Changing a minibinder against a HEPN domain-containing protein

The target is a HEPN domain-containing protein: MNPSQQAILKKAVRSWRAAQTLYDEGFSDFAASRAYYSMFYVAEAFLEEDQMSFSGHAAVISAFGRDFAKPKRVPPHFHRYLLNAQDKRNRGDYGFYDEITPTQAKELIDQAEEFLQLAQSLIGNLSDET

The starting binder is: SPPKTLEERFLEKQRKQAEKAVKKLKRAISKALKTGKKKAAEALLLDIEDLLAEQPPEVAELFDEDVREVEEAIAAQ

Modelled complex:
Amino acid sequence: MNPSQQAILKKAVRSWRAAQTLYDEGFSDFAASRAYYSMFYVAEAFLEEDQMSFSGHAAVISAFGRDFAKPKRVPPHFHRYLLNAQDKRNRGDYGFYDEITPTQAKELIDQAEEFLQLAQSLIGNLSDET
Amino acid sequence: SPPKTLEERFLEKQRKQAEKAVKKLKRAISKALKTGKKKAAEALLLDIEDLLAEQPPEVAELFDEDVREVEEAIAAQ
Repeated sequence: MNPSQQAILKKAVRSWRAAQTLYDEGFSDFAASRAYYSMFYVAEAFLEEDQMSFSGHAAVISAFGRDFAKPKRVPPHFHRYLLNAQDKRNRGDYGFYDEITPTQAKELIDQAEEFLQLAQSLIGNLSDET
Repeated sequence: SPPKTLEERFLEKQRKQAEKAVKKLKRAISKALKTGKKKAAEALLLDIEDLLAEQPPEVAELFDEDVREVEEAIAAQ
């Protein structure tokens, strides 16, 4: 894991933890946003494996689909997670989720956890205090 | 009205989106602080920081004062 990937994955973990806090505190729409960002950052970390970066969310998700999901370098359902999460995000005002139930937010948080586990398996573990 | 360049339309769209998003997040932070949920307020500030990091620098800098105001409000708890 290179320093760029480590920095990106630290943001992914931080976002996932923030999503759990917001969910527990009753901010389900903002929890969904943090869960999406967690998955988005993991996708960026995968693209960094090929030394690629992109401007904008759509380019990152499309490249992740093209270069990782389609050739089955990762299970293809992870691209579906991103596409579905982005679609729900775009339906909300200005990049936020709107009318997200606690159940839907929890689903996104669980998907983000799966993404983080995938990154640990295929990219490597973060250096931590445990 | 006179036609805008593609870049001008892009920056205007990004600015308007960021402005509404920051306003929504500031209201959520204020609600969290009023109910004693400092950890939620800190997590929502992370949303502001991530939103602005994705913006062109010309757009992001427009919200520097908003970030300082939020940071001060959280620290005052």

All structures and changes in binding described here are computed predictions, not laboratory measurements.

With the starting binder as our reference, what happens if we change its Ala43 to Gly and Leu51 to Glu? Predicted affinity decreases. Ala43, in the second helix, rests against the target's Ala18 and Leu22, which glycine only grazes, and Glu51 merely brushes the target's Tyr94. Losing the methyl group may cost both packing and helix stability, though either change could be responsible.

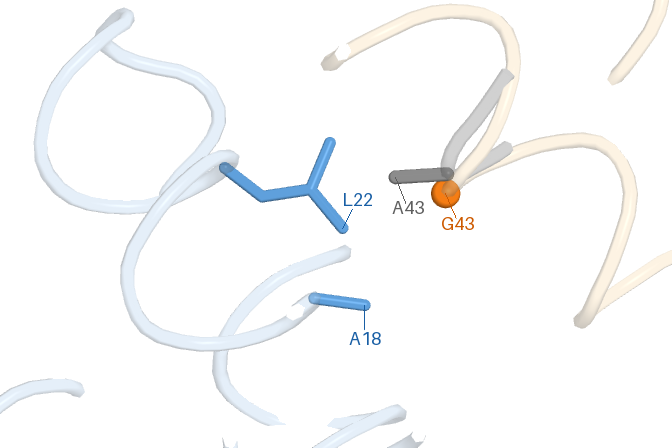
Ala43 to Gly beside the target's Ala18 and Leu22, with the old side chain gray, the new orange and target residues blue. Each close-up shows one of several predicted models, with close polar atoms joined by dashes; the discussion ignores those that don't recur across predictions.

What about changing Ala28 to Leu and Asp50 to Glu? Predicted affinity is much lower. In the reference, Ala28 of the first helix meets the target's Phe30, and Asp50 of the second forms salt bridges with the target's Arg14 and Arg34. Both replacements are larger and may fit poorly, but the variant cannot be placed reliably on the target, so its contacts are unknown.

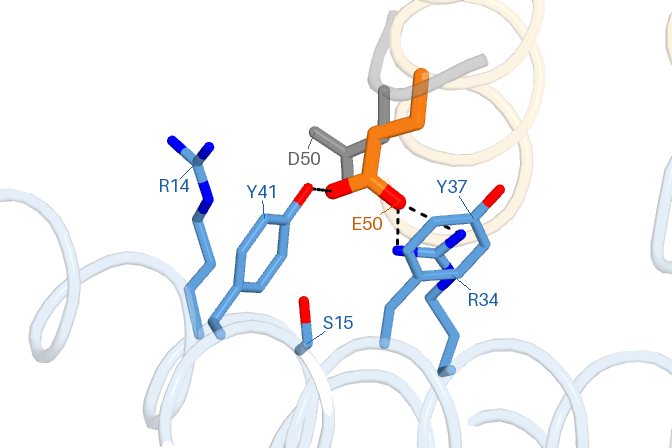
Asp50 to Glu, with the target's Arg14, Arg34 and Tyr37.

Suppose Ala28 to Leu comes with Gln17 to Glu instead? Predicted binding is reduced. Glu17 still meets the target's Tyr94 and Leu28 its Phe30, but binder Lys24, Ala32 and Lys37 each lose an interaction, even as the second helix gains some. The bulkier leucine may shift the first helix. This milder loss also suggests that Glu50 contributed to the previous one.

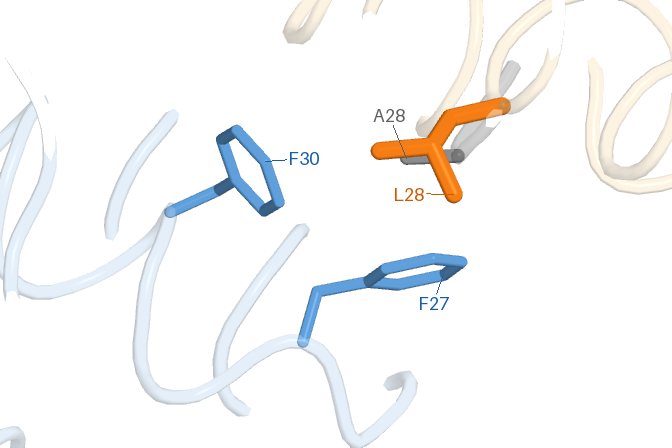
Ala28 to Leu, next to the target's Phe27 and Phe30.

How does the binder respond to Lys37 to Asp with Leu46 to Ala? The pair is predicted to destabilize the complex greatly, and no dependable binding arrangement emerges. Lys37, in the loop, had hydrogen bonded to the backbone of the target's Glu25, while Leu46 lay against the target's Arg14. Aspartate might repel that glutamate, and alanine offers less surface for packing.

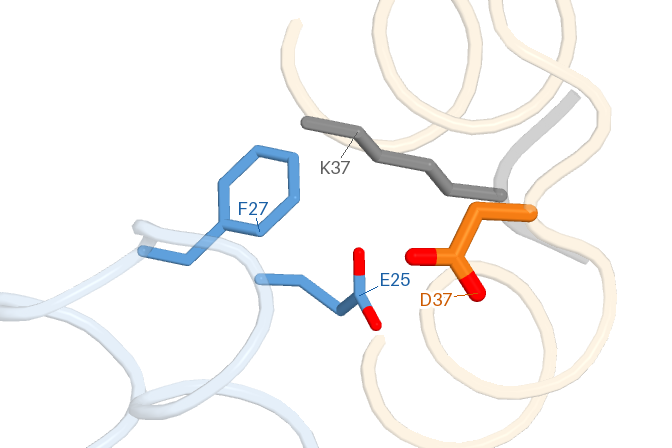
Lys37 to Asp, near the target's Glu25 and Phe27.

What would you expect from Leu44 to Gln and Asp50 to Phe? They are predicted to be very harmful, again leaving the binder's placement uncertain. Leu44 had nestled among the target's Leu22, Phe27 and Phe30, and Asp50 had paired with two target arginines. A polar amide in a hydrophobic patch and an uncharged ring in place of salt bridges are both plausible mismatches.

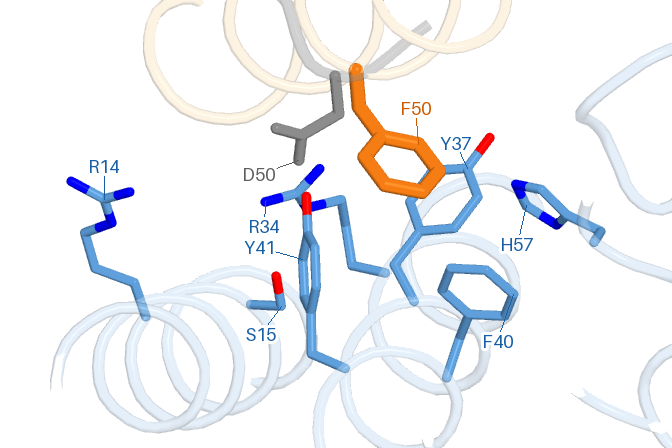
Asp50 to Phe, with the target's Arg14, Arg34, Tyr37 and Tyr41.

And if we change Lys20 to Phe and Ala40 to Ile? Predicted affinity is lower. Phe20 reaches the target's Gly95, where lysine had no lasting partner, and Ile40 adds the target's Leu22 to its contacts. Yet the first helix loses packing against the target's Phe27 and Phe96, so the added bulk may disturb the fit elsewhere.

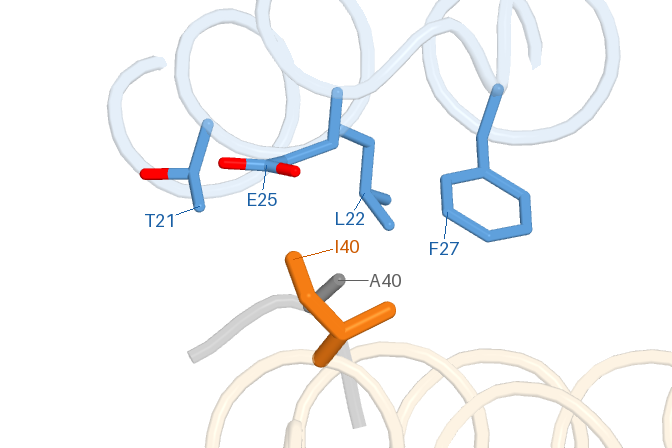
Ala40 to Ile, among the target's Leu22, Glu25 and Phe27.

Where do Leu25 to Gly and Lys37 to Leu take us? Predicted affinity increases, and this variant becomes the reference. Leu25 had leaned on the target's Phe30 and Phe96, whereas glycine scarcely reaches Phe30. Leu37 stays against the target's Glu25 without the hydrogen bond. The gains appear elsewhere: binder Lys24 forms a salt bridge with target Asp29, binder Ala28 meets target Phe27, and binder Asp47 hydrogen bonds to target Ser33. Perhaps removing bulk lets the helices settle differently, but neither change can be credited alone.

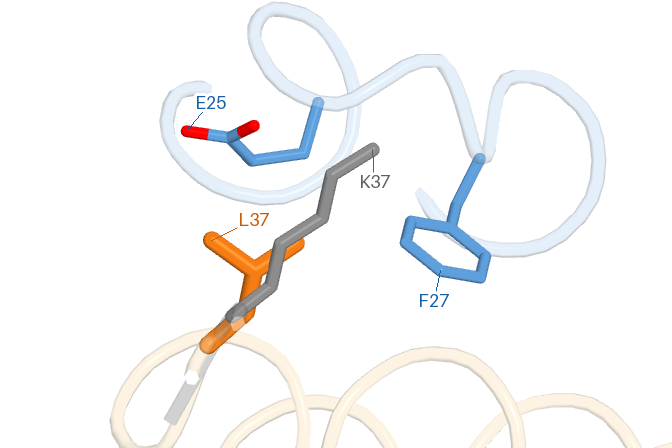
Lys37 to Leu, beside the target's Glu25 and Phe27.

From here, what do Asp50 to Trp and Glu54 to Asp do? Predicted binding is sharply reduced, with no trustworthy model of the complex. In the reference, Asp50 engages the target's Arg34, Tyr37 and Tyr41, and Glu54 reaches its Tyr37, His57 and Arg89. Tryptophan cannot supply the salt bridge to Arg34, and the shorter aspartate may fall short of Arg89.

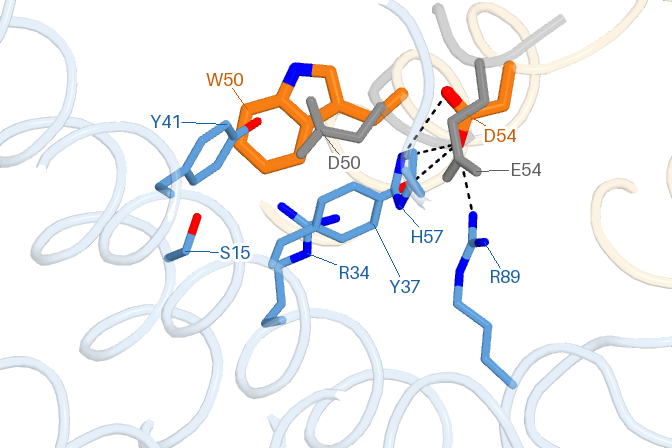
Asp50 to Trp and Glu54 to Asp, with the target's Arg34, Tyr37, His57 and Arg89.

How about Lys20 to Ala with Lys24 to Arg? Predicted affinity is higher, and both changes pass into the new reference. Position 20 gives up only a glancing contact with the target's Tyr94. Arg24 keeps lysine's contacts with the target's Asp29 and Phe30, adding a salt bridge to its Asp93 and a hydrogen bond to its Gly92 backbone. Arginine's broad guanidinium group can serve several partners at once, a plausible explanation, although it was not tested separately.

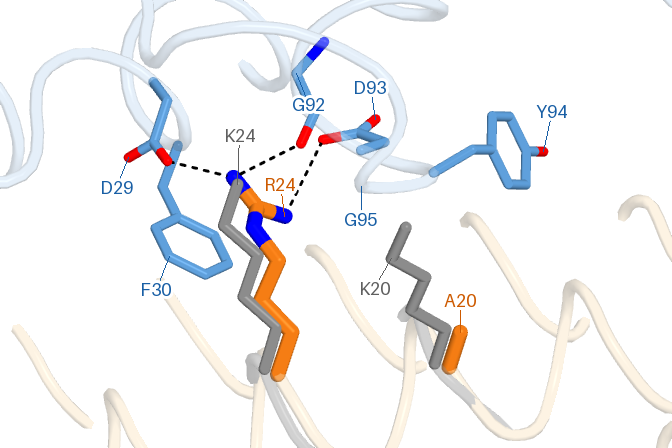
Lys24 to Arg and Lys20 to Ala, with the target's Asp29, Phe30, Gly92 and Asp93.

What follows from Arg24 to Gln and Leu37 to Phe? Predicted affinity decreases steeply. Phe37 still touches the target's Glu25, but Gln24 retains only the contact with the target's Phe30. The neutral amide loses both salt bridges and the backbone hydrogen bond, which probably matters, and binder Asp47 and Asp50 lose contacts too.

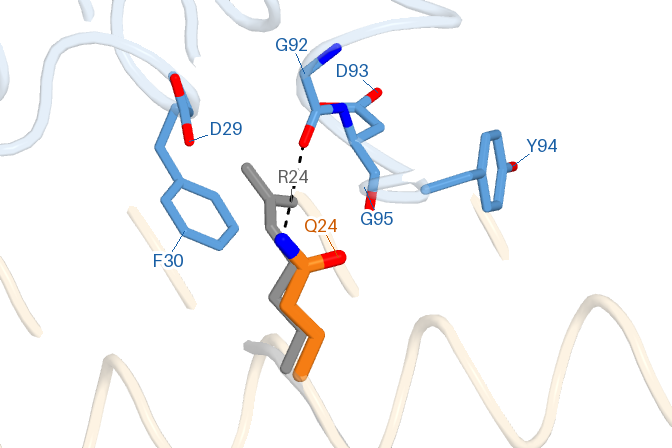
Arg24 to Gln, facing the target's Asp29, Phe30 and Asp93.

What is the effect of Leu6 to Pro and Lys13 to Arg? They are predicted to be essentially harmless, and the reference stays as it is. Neither position holds a lasting contact with the target before or after. Proline often disrupts helices, but may be tolerated this near the start of the first one.

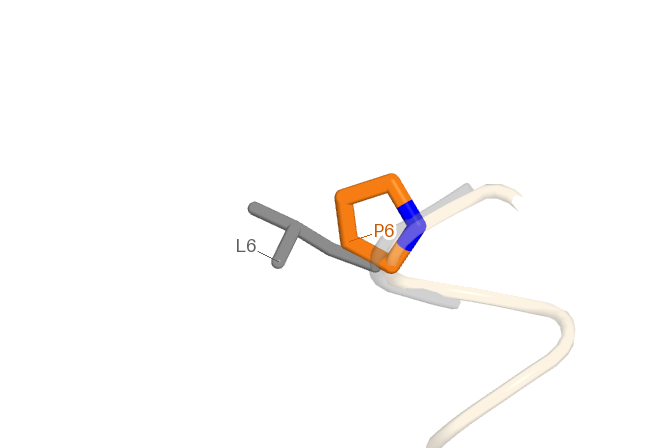
Leu6 to Pro, with no target residue near enough to draw.

How do Ala40 to Gln and Leu51 to Val fare? Predicted affinity is far lower. Gln40 presses against the target's Thr21 and Glu25, which alanine only skimmed. Leu51 lies against the target's Tyr37 and Asp93 in the reference, but valine hardly reaches Tyr37. Crowding at one site and a gap at the other could both contribute.

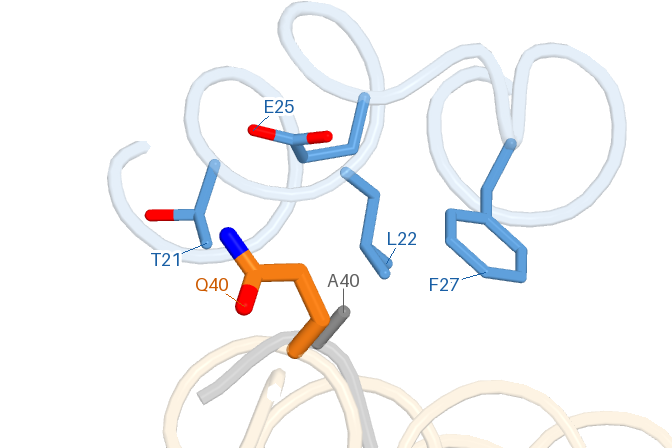
Ala40 to Gln, with the target's Thr21, Leu22, Glu25 and Phe27.

What if we change Gln17 to Trp and Arg24 to Trp? This is predicted to destabilize the complex severely. Position 17 leaves the target's Tyr94 and only brushes its Arg89 and Asn90. Trp24 lies against the target's Phe30 and Tyr97 but makes none of arginine's polar bonds, and the ring contacts apparently do not make up for these losses.

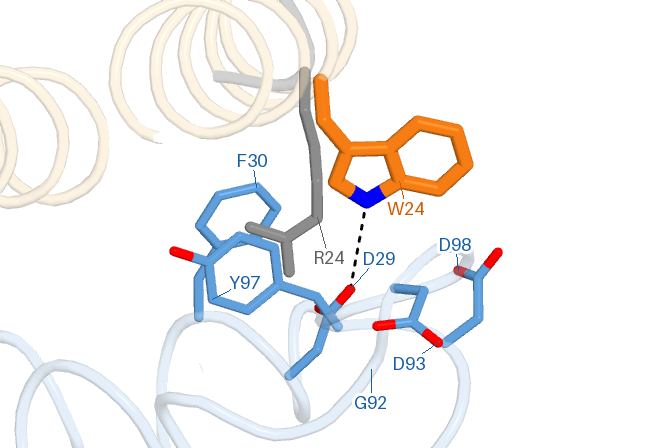
Arg24 to Trp, near the target's Asp29, Phe30, Asp93 and Tyr97.

And Arg24 to Tyr, together with Leu37 to Lys? Predicted binding is about unchanged, so the reference is kept. Tyr24 hydrogen bonds to the target's Asp29 and contacts its Phe30, Gly95 and Phe96, while Lys37 forms a salt bridge with its Glu25. Unlike glutamine and tryptophan, tyrosine preserves a polar link to Asp29. That may explain the tolerance, though the lysine could also be compensating.

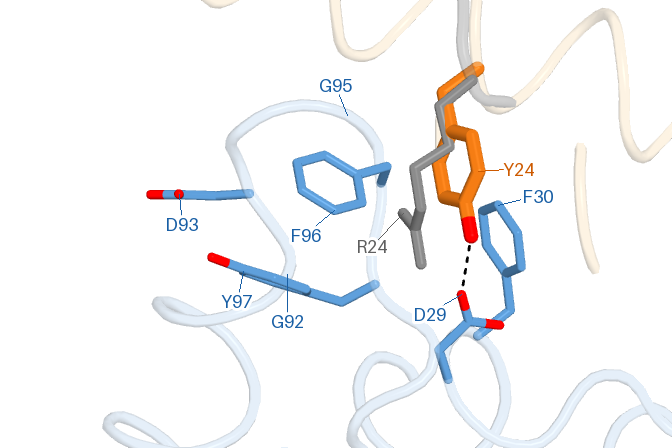
Arg24 to Tyr, with the target's Asp29, Phe30, Gly95 and Phe96.

What comes of Gln17 to Phe and Leu44 to Phe? The pair is predicted to be strongly harmful. Both positions keep their target partners, but binder Ala28 loses the target's Phe27 and Phe30, and binder Arg24 loses its salt bridge to target Asp29. A larger ring at position 44 may wedge the first helix away.

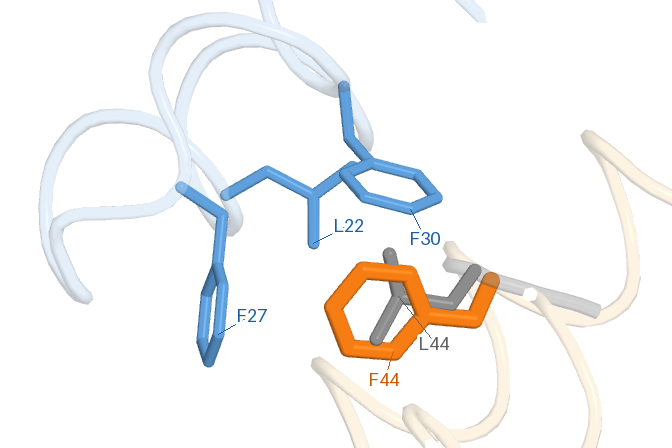
Leu44 to Phe, among the target's Leu22, Phe27 and Phe30.

What would you guess for Ala40 to Ser and Asp50 to Glu? Predicted binding is greatly reduced. Ser40 gains a hydrogen bond to the target's Glu25, and Glu50 keeps bonds to its Arg34 and Tyr41. A backbone hydrogen bond with target Tyr37 and some packing against Arg34 disappear, which hardly explains so large a drop. Still, both variants carrying Glu50 fare very poorly, suggesting that length matters as well as charge.

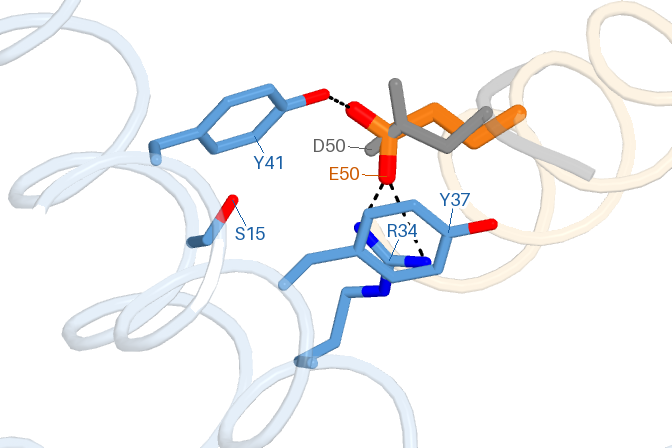
Asp50 to Glu, beside the target's Arg34, Tyr37 and Tyr41.

How does the complex respond to Leu37 to Ile and Leu44 to Met? Predicted affinity decreases. Ile37 still meets the target's Glu25 and Met44 the same hydrophobic patch, while binder Ala28 loses contact with target Phe27. Side-chain shape may matter here, but the contacts reveal little more.

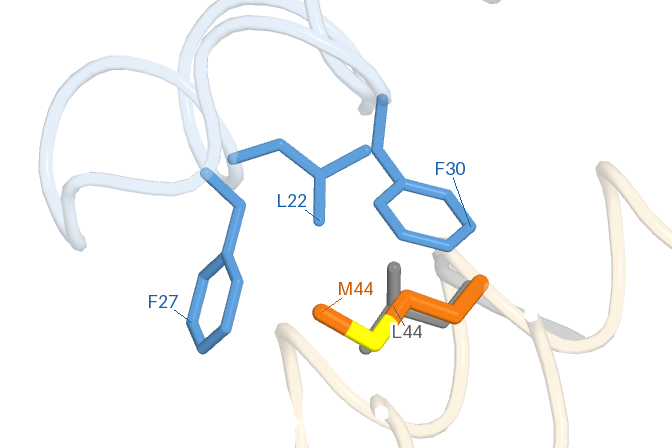
Leu44 to Met, with the target's Leu22, Phe27 and Phe30.

The best design overall carries Lys20 to Ala, Lys24 to Arg, Leu25 to Gly and Lys37 to Leu, and its predicted affinity is much higher than that of the starting binder. Its sequence is: SPPKTLEERFLEKQRKQAEAAVKRGKRAISKALKTGLKKAAEALLLDIEDLLAEQPPEVAELFDEDVREVEEAIAAQ

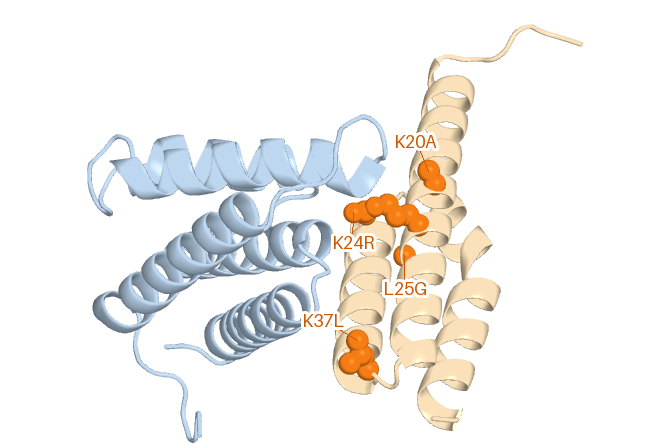
The final complex, with the target pale blue, the binder pale orange and side chains that differ from the start as orange spheres.

What, then, does this target want from a binder? On the first helix, the predictions favor Arg24, linking the target's Asp29, Asp93 and Gly92, with tyrosine a comparable option when paired with Lys37. They also favor small residues at binder positions 25 and 28, near the target's Phe30. In the loop, leucine or lysine at position 37 can sit against the target's Glu25.

On the second helix, the predictions favor alanines at 40 and 43, Leu44 in the patch formed by the target's Leu22, Phe27 and Phe30, and Leu51 against its Tyr37. Acids complete the interface, with binder Asp47 and Asp50 pairing with target Arg34, and binder Glu54 with target Arg89. The predictions argue against added bulk at 28 or 40, aromatic rings at 17, and replacing Leu44 or Asp50, even with close relatives. Since the changes all came in pairs, each single-position preference remains an inference.